The starting design is a 79-residue minibinder that lays a β-sheet against the Laminin IV type A domain of mouse laminin subunit gamma-2.

Target sequence: QDVDGWKAVQRNGAPAKLHWSQRHRDVFSSARRSDPVYFVAPAKFLGNQQVSYGQSLSFDYRVDRGGRQPSAYDVILEGAGLQIRAPLMAPGKTLPCGITKTYTFRLNEHPSSHWSPQLSYFEYRRLLRNLTALLIRATYGEYSTGYIDNVTLVSARPVSGAPAPWVER

Starting design: MRYVDLSTTDPRTGDRTLRIPLDPDTVEVEEDDDFMFVYLEYEGREATIQTFEDDDGSWDAVFFYNGEDDFMLFTYKKQ

The two are predicted to dock like this:
């Protein structure tokens, strides 16, 4: 029923409009011009998110129109003075037009997780310990509209219980 | 039956007139101060009209069949 604290900005940081769609039950932002717009995550996704290291960020995403070419800056994380970014899809592919898909990003420094620039294990954990921004690209050209829903930052919270003996000697 | 006519004289898009039937049983409108979506069936296909506001108070409206990149552009100034 509302945007749940999400905001939208242009690449230069200037505000952009963000809306809720009752019909689609998701959040969207549109661009008349080609400058990209980004969805900006609210505070509940920020701060100390170390419990999500090695887990995932996932969201349901759809984009209409524009060139829909993945870029290195489709998803951006900032924390502890560091910035990393990743594309939604492998190079050479085109994002589907108007079709919702779930995208999942593994939250670690492994090269197969596709974050750039490459961080060390310690740098990645430090970034997640003080996450200050999480951005997802909304638009991909003139008259482009992006939609997101079900943004989830998975945590590996410990559960109560005795550890395995080999782990806790 | 009600209709809406979308016309453009914009040289970039060419002269176009599209008469869209507004069947109240099938048309759905979603809007607020900053946007409007009109969901309809046109020529047997699902289609959408979406508005884009410019900083100068003018509006573009695009008509497209759902899931396609191609669209028709109509430009007007906000009253």
């Amino acid at each position: 029923q509302d945007v749940d604290g999400w905001k939208a900005v242009q690449r230069n940081g200037a505000p952009a409009k963000l809306h809720w769609s009752q019909r689609h039950r998701d959040v969207f932002s549109s661009a008349r011009r080609s400058d990209p717009v980004y969805f900006v995550a609210p505070a509940k996704f920020l701060g100390n998110q170390q419990v999500s290291y090695g887990q995932s960020l996932s969201f349901d995403y759809r984009v209409d129109r524009g060139g829909r070419q993945p870029s290195a800056y489709d998803v951006i994380l900032e924390g502890a003075g560091l910035q990393i970014r990743a594309p939604l899809m492998a190079p050479g592919k085109t994002l589907p037009c108007g079709i919702t898909k779930t995208y999942t990003f593994r939250l670690n420094e492994h090269p197969s997780s596709h974050w750039s620039p490459q961080l060390s294990y310690f740098e990645y954990r430090r970034l997640l310990r003080n996450l200050t921004a999480l951005l997802i690209r909304a638009t991909y050209g003139e008259y482009s509209t992006g939609y997101i829903d079900n943004v989830t930052l998975v945590s590996a919270r410990p559960v109560s219980g005795a550890p395995a003996p080999w782990v806790e000697r | 039956m009600r209709y809406v006519d979308l016309s453009t004289t914009d040289p970039r898009t060419g002269d176009r007139t599209l008469r869209i039937p507004l069947d109240p049983d099938t048309v759905e409108v979603e809007e607020d101060d900053d946007f409007m979506f009109v969901y309809l069936e046109y020529e047997g296909r699902e289609a959408t009209i979406q508005t884009f506001e410019d900083d100068d108070g003018s509006w573009d409206a695009v008509f497209f069949y759902n899931g396609e990149d191609d669209f028709m552009l109509f430009t007007y100034k906000k009253q």

Nothing here has been measured: all structures and effects on binding are computed predictions.

On binder strand 3, E28 and E30 meet target S21 to R23, and on strand 4, F35 and F37 cover target F28. Strand 5 sets Q50 against target R65 and T145, and F52 against target S30 to R32. Binder D54 and D60 pair with target R32, while V62, F71 and L73 gather around target Y143. From the loops, binder D34 and D69 reach target K17 and R68, respectively. Each candidate is compared with the parent sequence, meaning the best design up to that point.

Carrying F37M/D54W/D69N, the modelled complex appears about as stable as the parent sequence's, so the mutations are not kept. Binder W54 gives up a salt bridge to target R32 and spreads over target S30, A31, R32 and Y143. M37 adds target Y147, while N69 trades its salt bridge for a hydrogen bond to the target G67 backbone. The added packing may just offset the lost charge pairs.

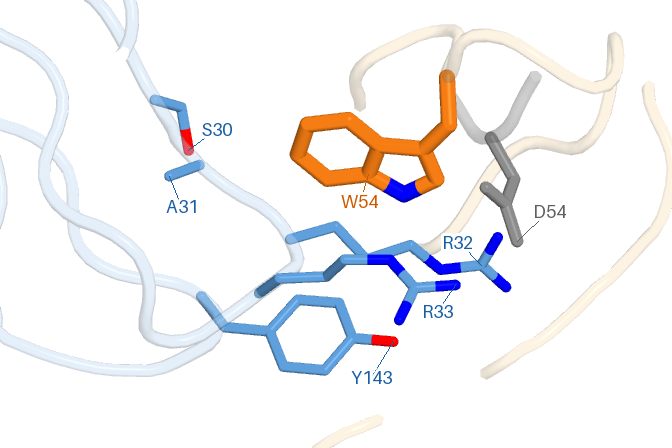
D54W beside target S30, A31, R32 and Y143, with the old side chain gray, the new one orange and target residues blue. Each close-up shows one of several predicted models, with close polar atoms joined by dashes; the discussion ignores those that don't recur across predictions.

Against the parent sequence, F35W/D69N/D70E is predicted to be roughly equivalent and is set aside. Binder W35 touches target H19 and F28 as the phenylalanine does, so the larger ring finds no new partner here. N69 hydrogen-bonds to target R68 and rests on target C97, and neither acid at binder position 70 makes a lasting contact.

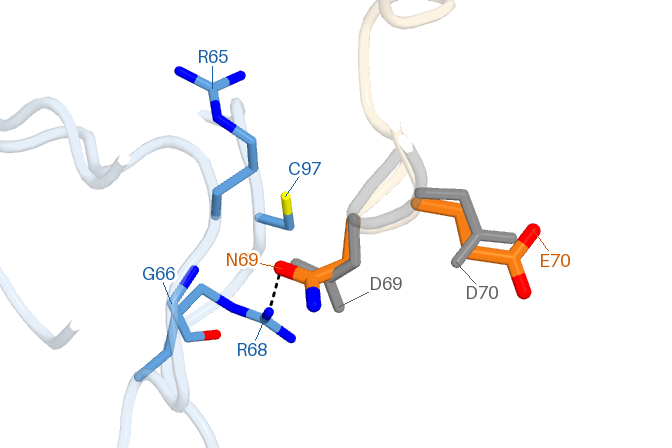
D69N/D70E near target R65, G66, R68 and C97.

I'd call D54E/S58T/D69N a probable loser for predicted binding, and the parent sequence stays. Binder E54 preserves the salt bridge to target R32, and position 58 remains free of the target. N69 exchanges its charge pair with target R68 for a hydrogen bond and packing. Since D69N also occurs in both neutral candidates, the contacts offer no clear explanation.

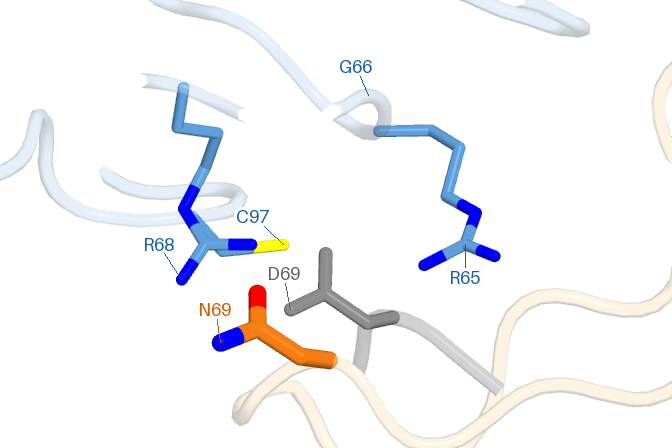
D69N with target R65, G66, R68 and C97.

With T17E/D32S/Q50E/T75S, the computed complex is probably less stable, and the candidate is dropped. Binder E50 keeps the hydrogen bond to target T145 and forms a salt bridge with target R65, but it also sits close to target D64, where repulsion could outweigh that gain. The other mutated sites have little or no contact, though binder D34 loses its hold on target K17 and H19.

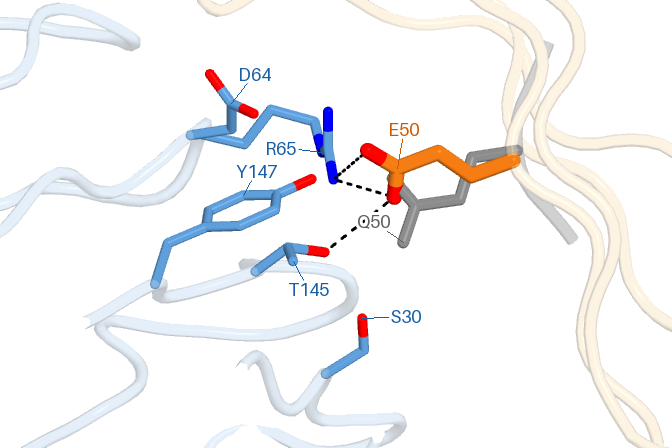
Q50E among target D64, R65, T145 and Y147.

For E30T/F71W/L73A, the prediction is far worse than for the parent sequence, which stands. In the parent, binder E30 hydrogen-bonds to target S21 and the backbone of target Q22 and R23, while F71 and L73 lean on target Y143. Disturbing both patches together may be too much, but the candidate cannot be placed reliably, so its new contacts are unknown.

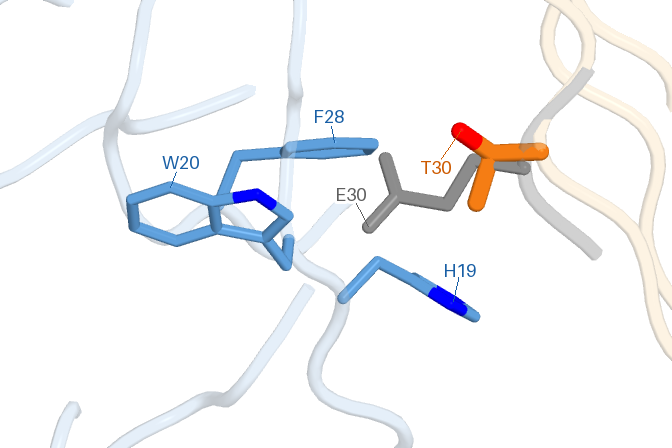
E30T near target H19, W20 and F28, with the old binder overlaid on the new pose.

I'd rate T26K/D32G/D69N/L73V neutral for predicted binding, and it is not taken up. Binder V73 still reaches target Y143, suggesting that a smaller aliphatic group can serve on strand 7. N69 holds target R68 by a hydrogen bond in place of the salt bridge, and K26 and G32 form no persistent contacts.

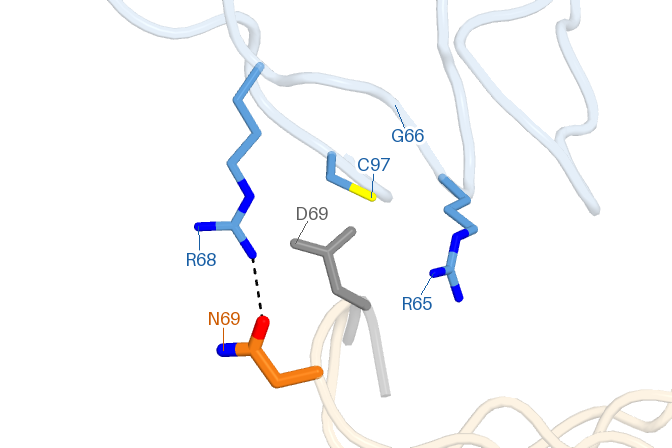
D69N alongside target R65, G66, R68 and C97.

Carrying E30D/F35W/F37M/D54W, the modelled complex appears more stable, and this becomes the parent sequence. The shorter binder D30 keeps the hydrogen bond to target S21 and lies against target R23, giving up the glutamate's bonds to the backbone. W35 now reaches target S21 as well as H19 and F28. M37 adds target Y147, and W54 covers target S30 to R32 and Y143. Binder F52 also gains target H19 and F28.

Broader packing across the target's strands is a plausible cause. However, F35W and F37M/D54W have each appeared in neutral candidates with D69N, so no single mutation can take the credit.

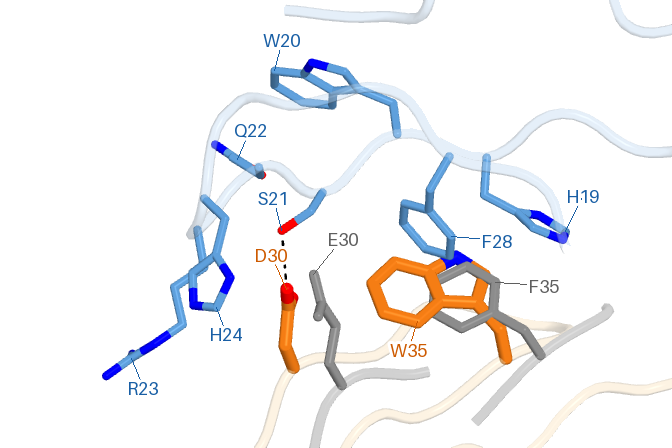
E30D/F35W against target H19, S21, Q22, R23 and F28.

Set against this parent sequence, D32G/W35F/M37F/W54E computes as worse and is discarded. Binder E54 forms a salt bridge with target R32 but leaves target S30, A31 and Y143. F35 loses target S21, whereas F37 keeps both of the methionine's partners and position 32 stays out of contact. The smaller footprint at 35 and 54 is the likeliest cost.

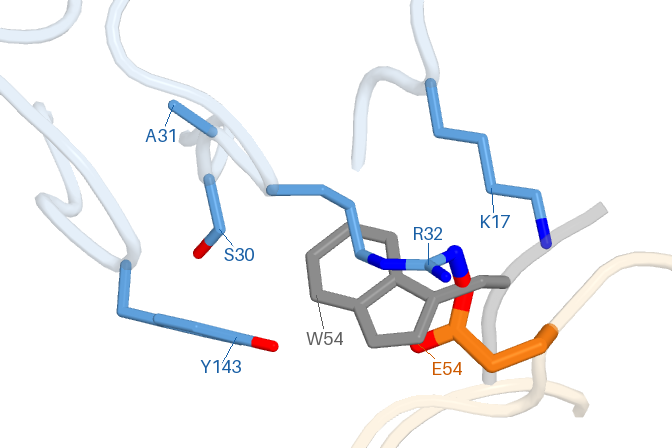
W54E near target K17, S30, A31, R32 and Y143.

I'd call T13S/D69N/F71A a loser for predicted binding here, leaving the parent sequence unchanged. Binder A71 loses the ring's packing on target R65 and Y143, and N69 moves from target R68 to the target C97 backbone. Position 13 is off the interface. Binder Q50 and F64 also let go of target R65, and L73 of target Y143, which suggests that this whole side shifts.

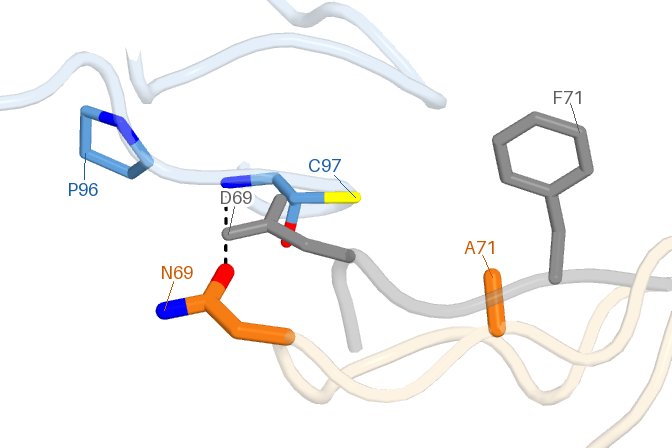
D69N/F71A near target P96 and C97, with the old binder overlaid on the new pose.

With T8G/S58T/T75S, the complex is predicted to be more stable, and all three mutations enter the parent sequence. On strand 6, binder T58 packs against target R32 where serine offers a hydrogen bond. Threonine's extra methyl group and its preference for β-strands could both help. Still, binder positions 8 and 75 make no regular contact, and so small a change at the interface does not fully explain the gain.

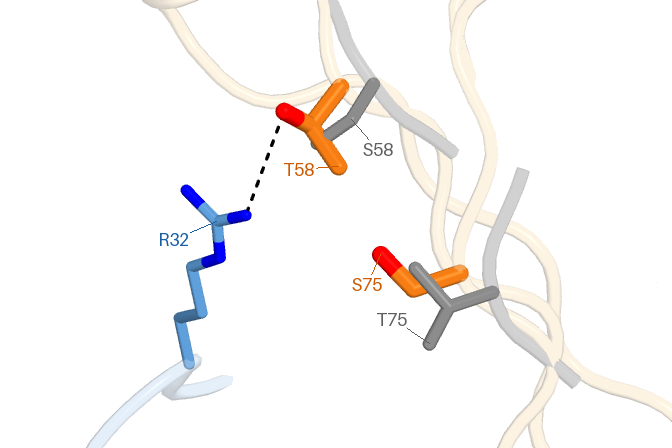
S58T/T75S with target R32.

Relative to the parent sequence, E28Y/Q50L/F52N is predicted to be far worse and is rejected. Binder E28 loses the charge that pairs with target R23. Leucine cannot make Q50's hydrogen bonds to target D64, R65, T145 and Y147, and asparagine removes the ring lying on target H19, F28 and S30. No dependable pose emerges, and any of these losses could be responsible.

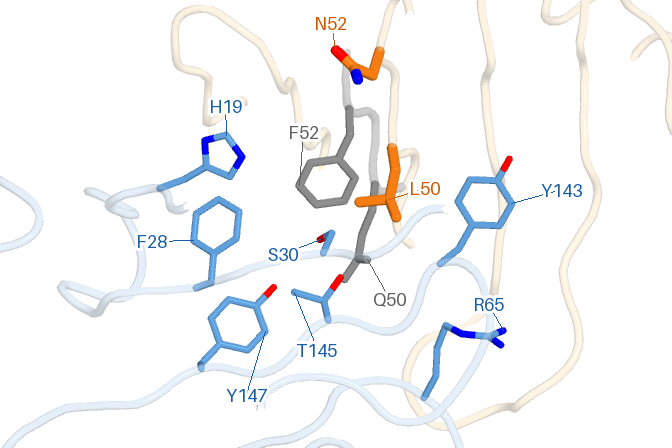
Q50L/F52N among target H19, F28, S30, R65, T145 and Y147.

I'd call T13S/D69N/F71A, tried again on the current parent sequence, a slight winner for predicted binding, and it is kept. This time binder A71 stays on target R65, though it lacks the ring's contact with target Y143. N69 gives up the salt bridge and only grazes target R65, G66, R68 and C97. S13 remains uninvolved, and binder T58 stops packing against target R32.

These contacts do not explain an improvement. The two parents differ only by T8G/S58T/T75S, so the effect of this set appears to depend on its background.

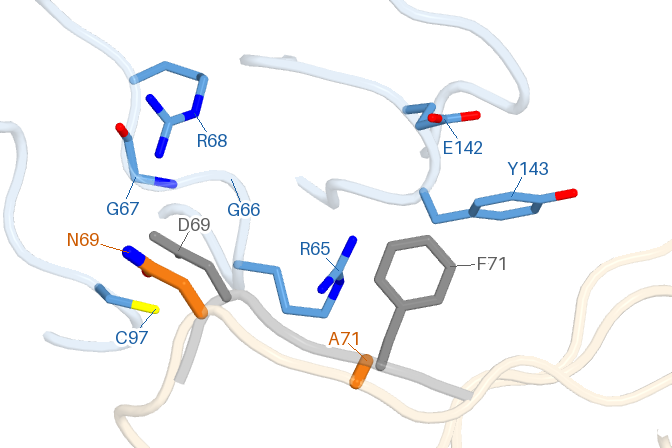
D69N/F71A beside target R65, R68, C97 and Y143.

Carrying F52T/D56W/A71W, the modelled complex appears far less stable, and the parent sequence is retained. The mutations take binder F52's ring off target H19, F28 and S30, remove D56's salt bridge to target R32, and put a bulky indole where alanine meets target R65. Lost packing, lost charge and crowding are all possible causes, but the pose is too uncertain to separate them.

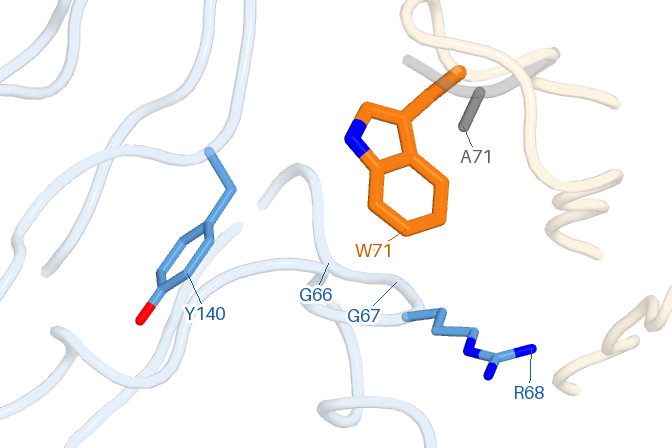
A71W near target G66, G67, R68 and Y140, with the old binder overlaid on the new pose.

S7T/W54D/N69P/D70E computes as far worse than the parent sequence and goes no further. Binder W54's broad cover of target S30 to R32 and Y143 is the obvious loss, since positions 69 and 70 only brush the target and position 7 has no steady partner. Proline might also distort the loop. With no trustworthy placement for the candidate, both ideas remain inferences.

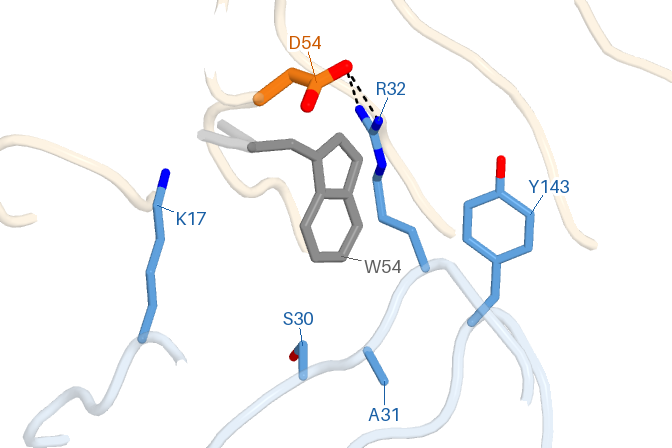
W54D beside target K17, S30, A31, R32 and Y143.

I'd judge E28H/Y39T/F64Y a heavy loser for predicted binding, so it is dropped. A mostly neutral histidine is unlikely to replace binder E28's salt bridge to target R23. Threonine lacks the reach of Y39 toward target H24, and Y64 adds a hydroxyl to a ring lying against target D64 and R65. The binder's new position is unresolved, as is each mutation's share of the loss.

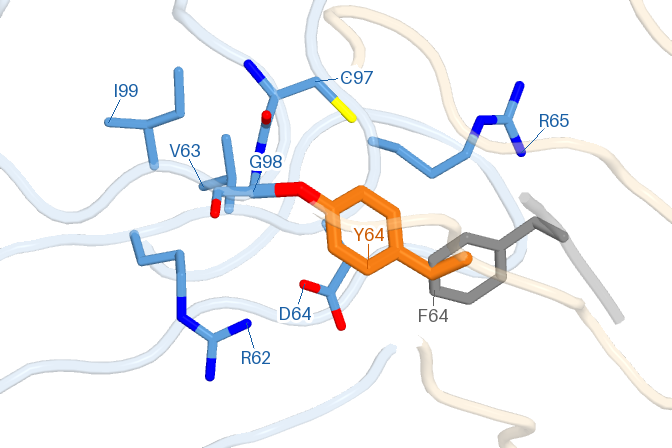
F64Y near target R62, D64, R65 and C97.

With M37F/W54D/A71F, the computed complex looks far less stable, and the parent sequence stays. Binder D54 makes salt bridges to target R32 and R33 but gives up the tryptophan's wider packing. F37 exchanges target Y147 for T145, and F71 finds no steady partner. Binder W35 also loses target S21, and F52 loses target H19. Extra charge pairing seems a poor substitute for this packing, even though all three residues come from the starting design.

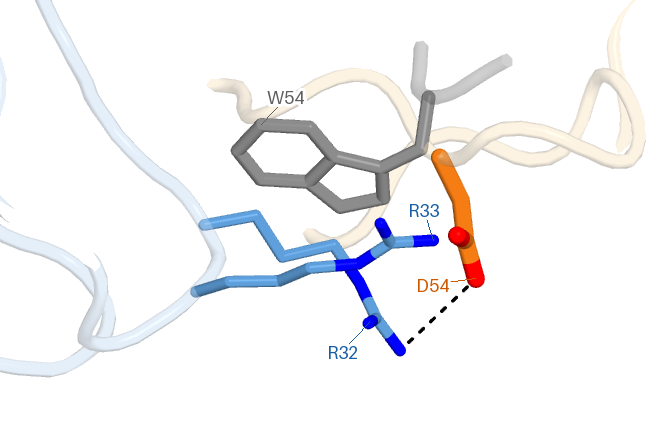
W54D with target R32 and R33, with the old binder overlaid on the new pose.

Compared with the parent sequence, Q50R/F52I/G67D is predicted to be worse and is not adopted. Binder R50 keeps the hydrogen bonds to target T145 and Y147 and pairs with target D64, but it comes close to target R65. This mirrors Q50E: either charge meets a like charge, which may be why neutral glutamine fits. I52 only skims target H19 and S30 and leaves target F28, while binder D67 loses glycine's faint contact with target C97.

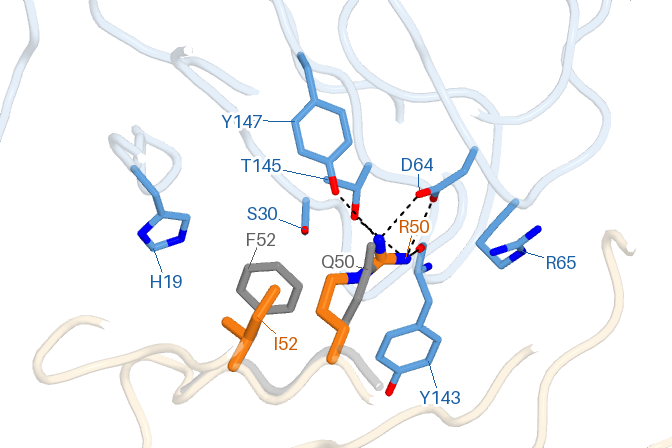
Q50R/F52I among target H19, S30, D64, R65, T145 and Y147.

I'd call Q50E/W54D/N69D a loser by a wide margin for predicted binding, and the parent sequence holds. It puts an acid where binder Q50 hydrogen-bonds to target D64, removes the W54 ring from target S30 to R32 and Y143, and restores a charge at the lightly engaged position 69. Repulsion and lost packing would fit the earlier candidates, though no reliable pose is available to confirm either.

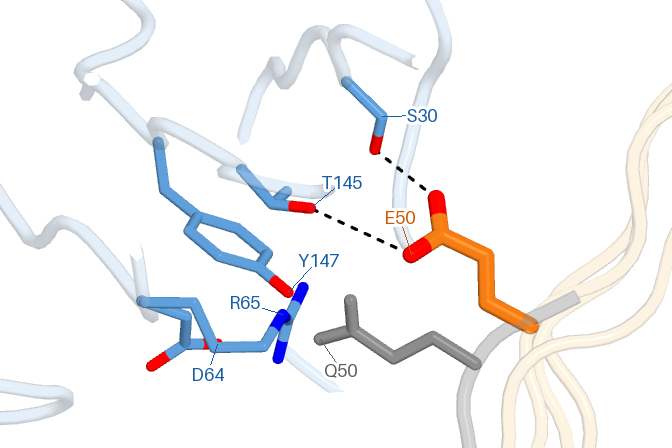
Q50E beside target S30, D64, R65, T145 and Y147.

The best design overall carries T8G/T13S/E30D/F35W/F37M/D54W/S58T/D69N/F71A/T75S. It is predicted to bind far better than the starting design, with moderate confidence in the modelled interface.

Final design: MRYVDLSGTDPRSGDRTLRIPLDPDTVEVDEDDDWMMVYLEYEGREATIQTFEWDDGTWDAVFFYNGENDAMLFSYKKQ

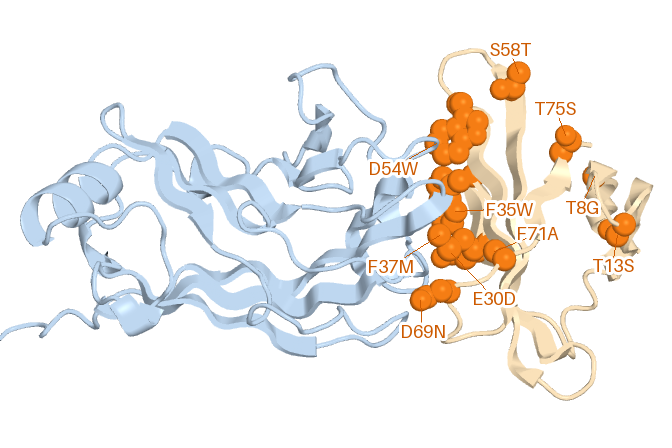
The whole final complex, with the target pale blue, the binder pale orange and side chains that differ from the start as orange spheres.

The predictions favor a binder sheet with broad aromatic and flexible nonpolar side chains at its center. Binder W35 and F52 cover target H19 and F28, M37 spans target F28 and Y147, and W54 lies across target S30 to R32 and Y143. Aliphatic residues at binder 62 and 73 also meet target Y143. Position 50 appears best served by a neutral hydrogen-bonding side chain such as glutamine, because target D64 and R65 present opposite charges side by side.

Around that center, the favored design sets acids against the target's basic residues: binder E28 with target R23, D34 with target K17, and D56 and D60 with target R32. Binder D30 and T58 add hydrogen bonds to target S21 and R32, respectively, while Y39 rests on target H24 and F64 on target D64 and R65. The salt bridge from binder position 69 looks dispensable, and alanine at 71 is favored in only one of the two backgrounds tried.

The predictions argue against a charge at binder position 50, swapping W54 for an acid, removing the ring at 52 or the acid at 28, and placing tryptophan at 71. Each of these comes with other mutations, so its individual cost is inferred, and any mutation moved to a new parent sequence deserves a fresh check.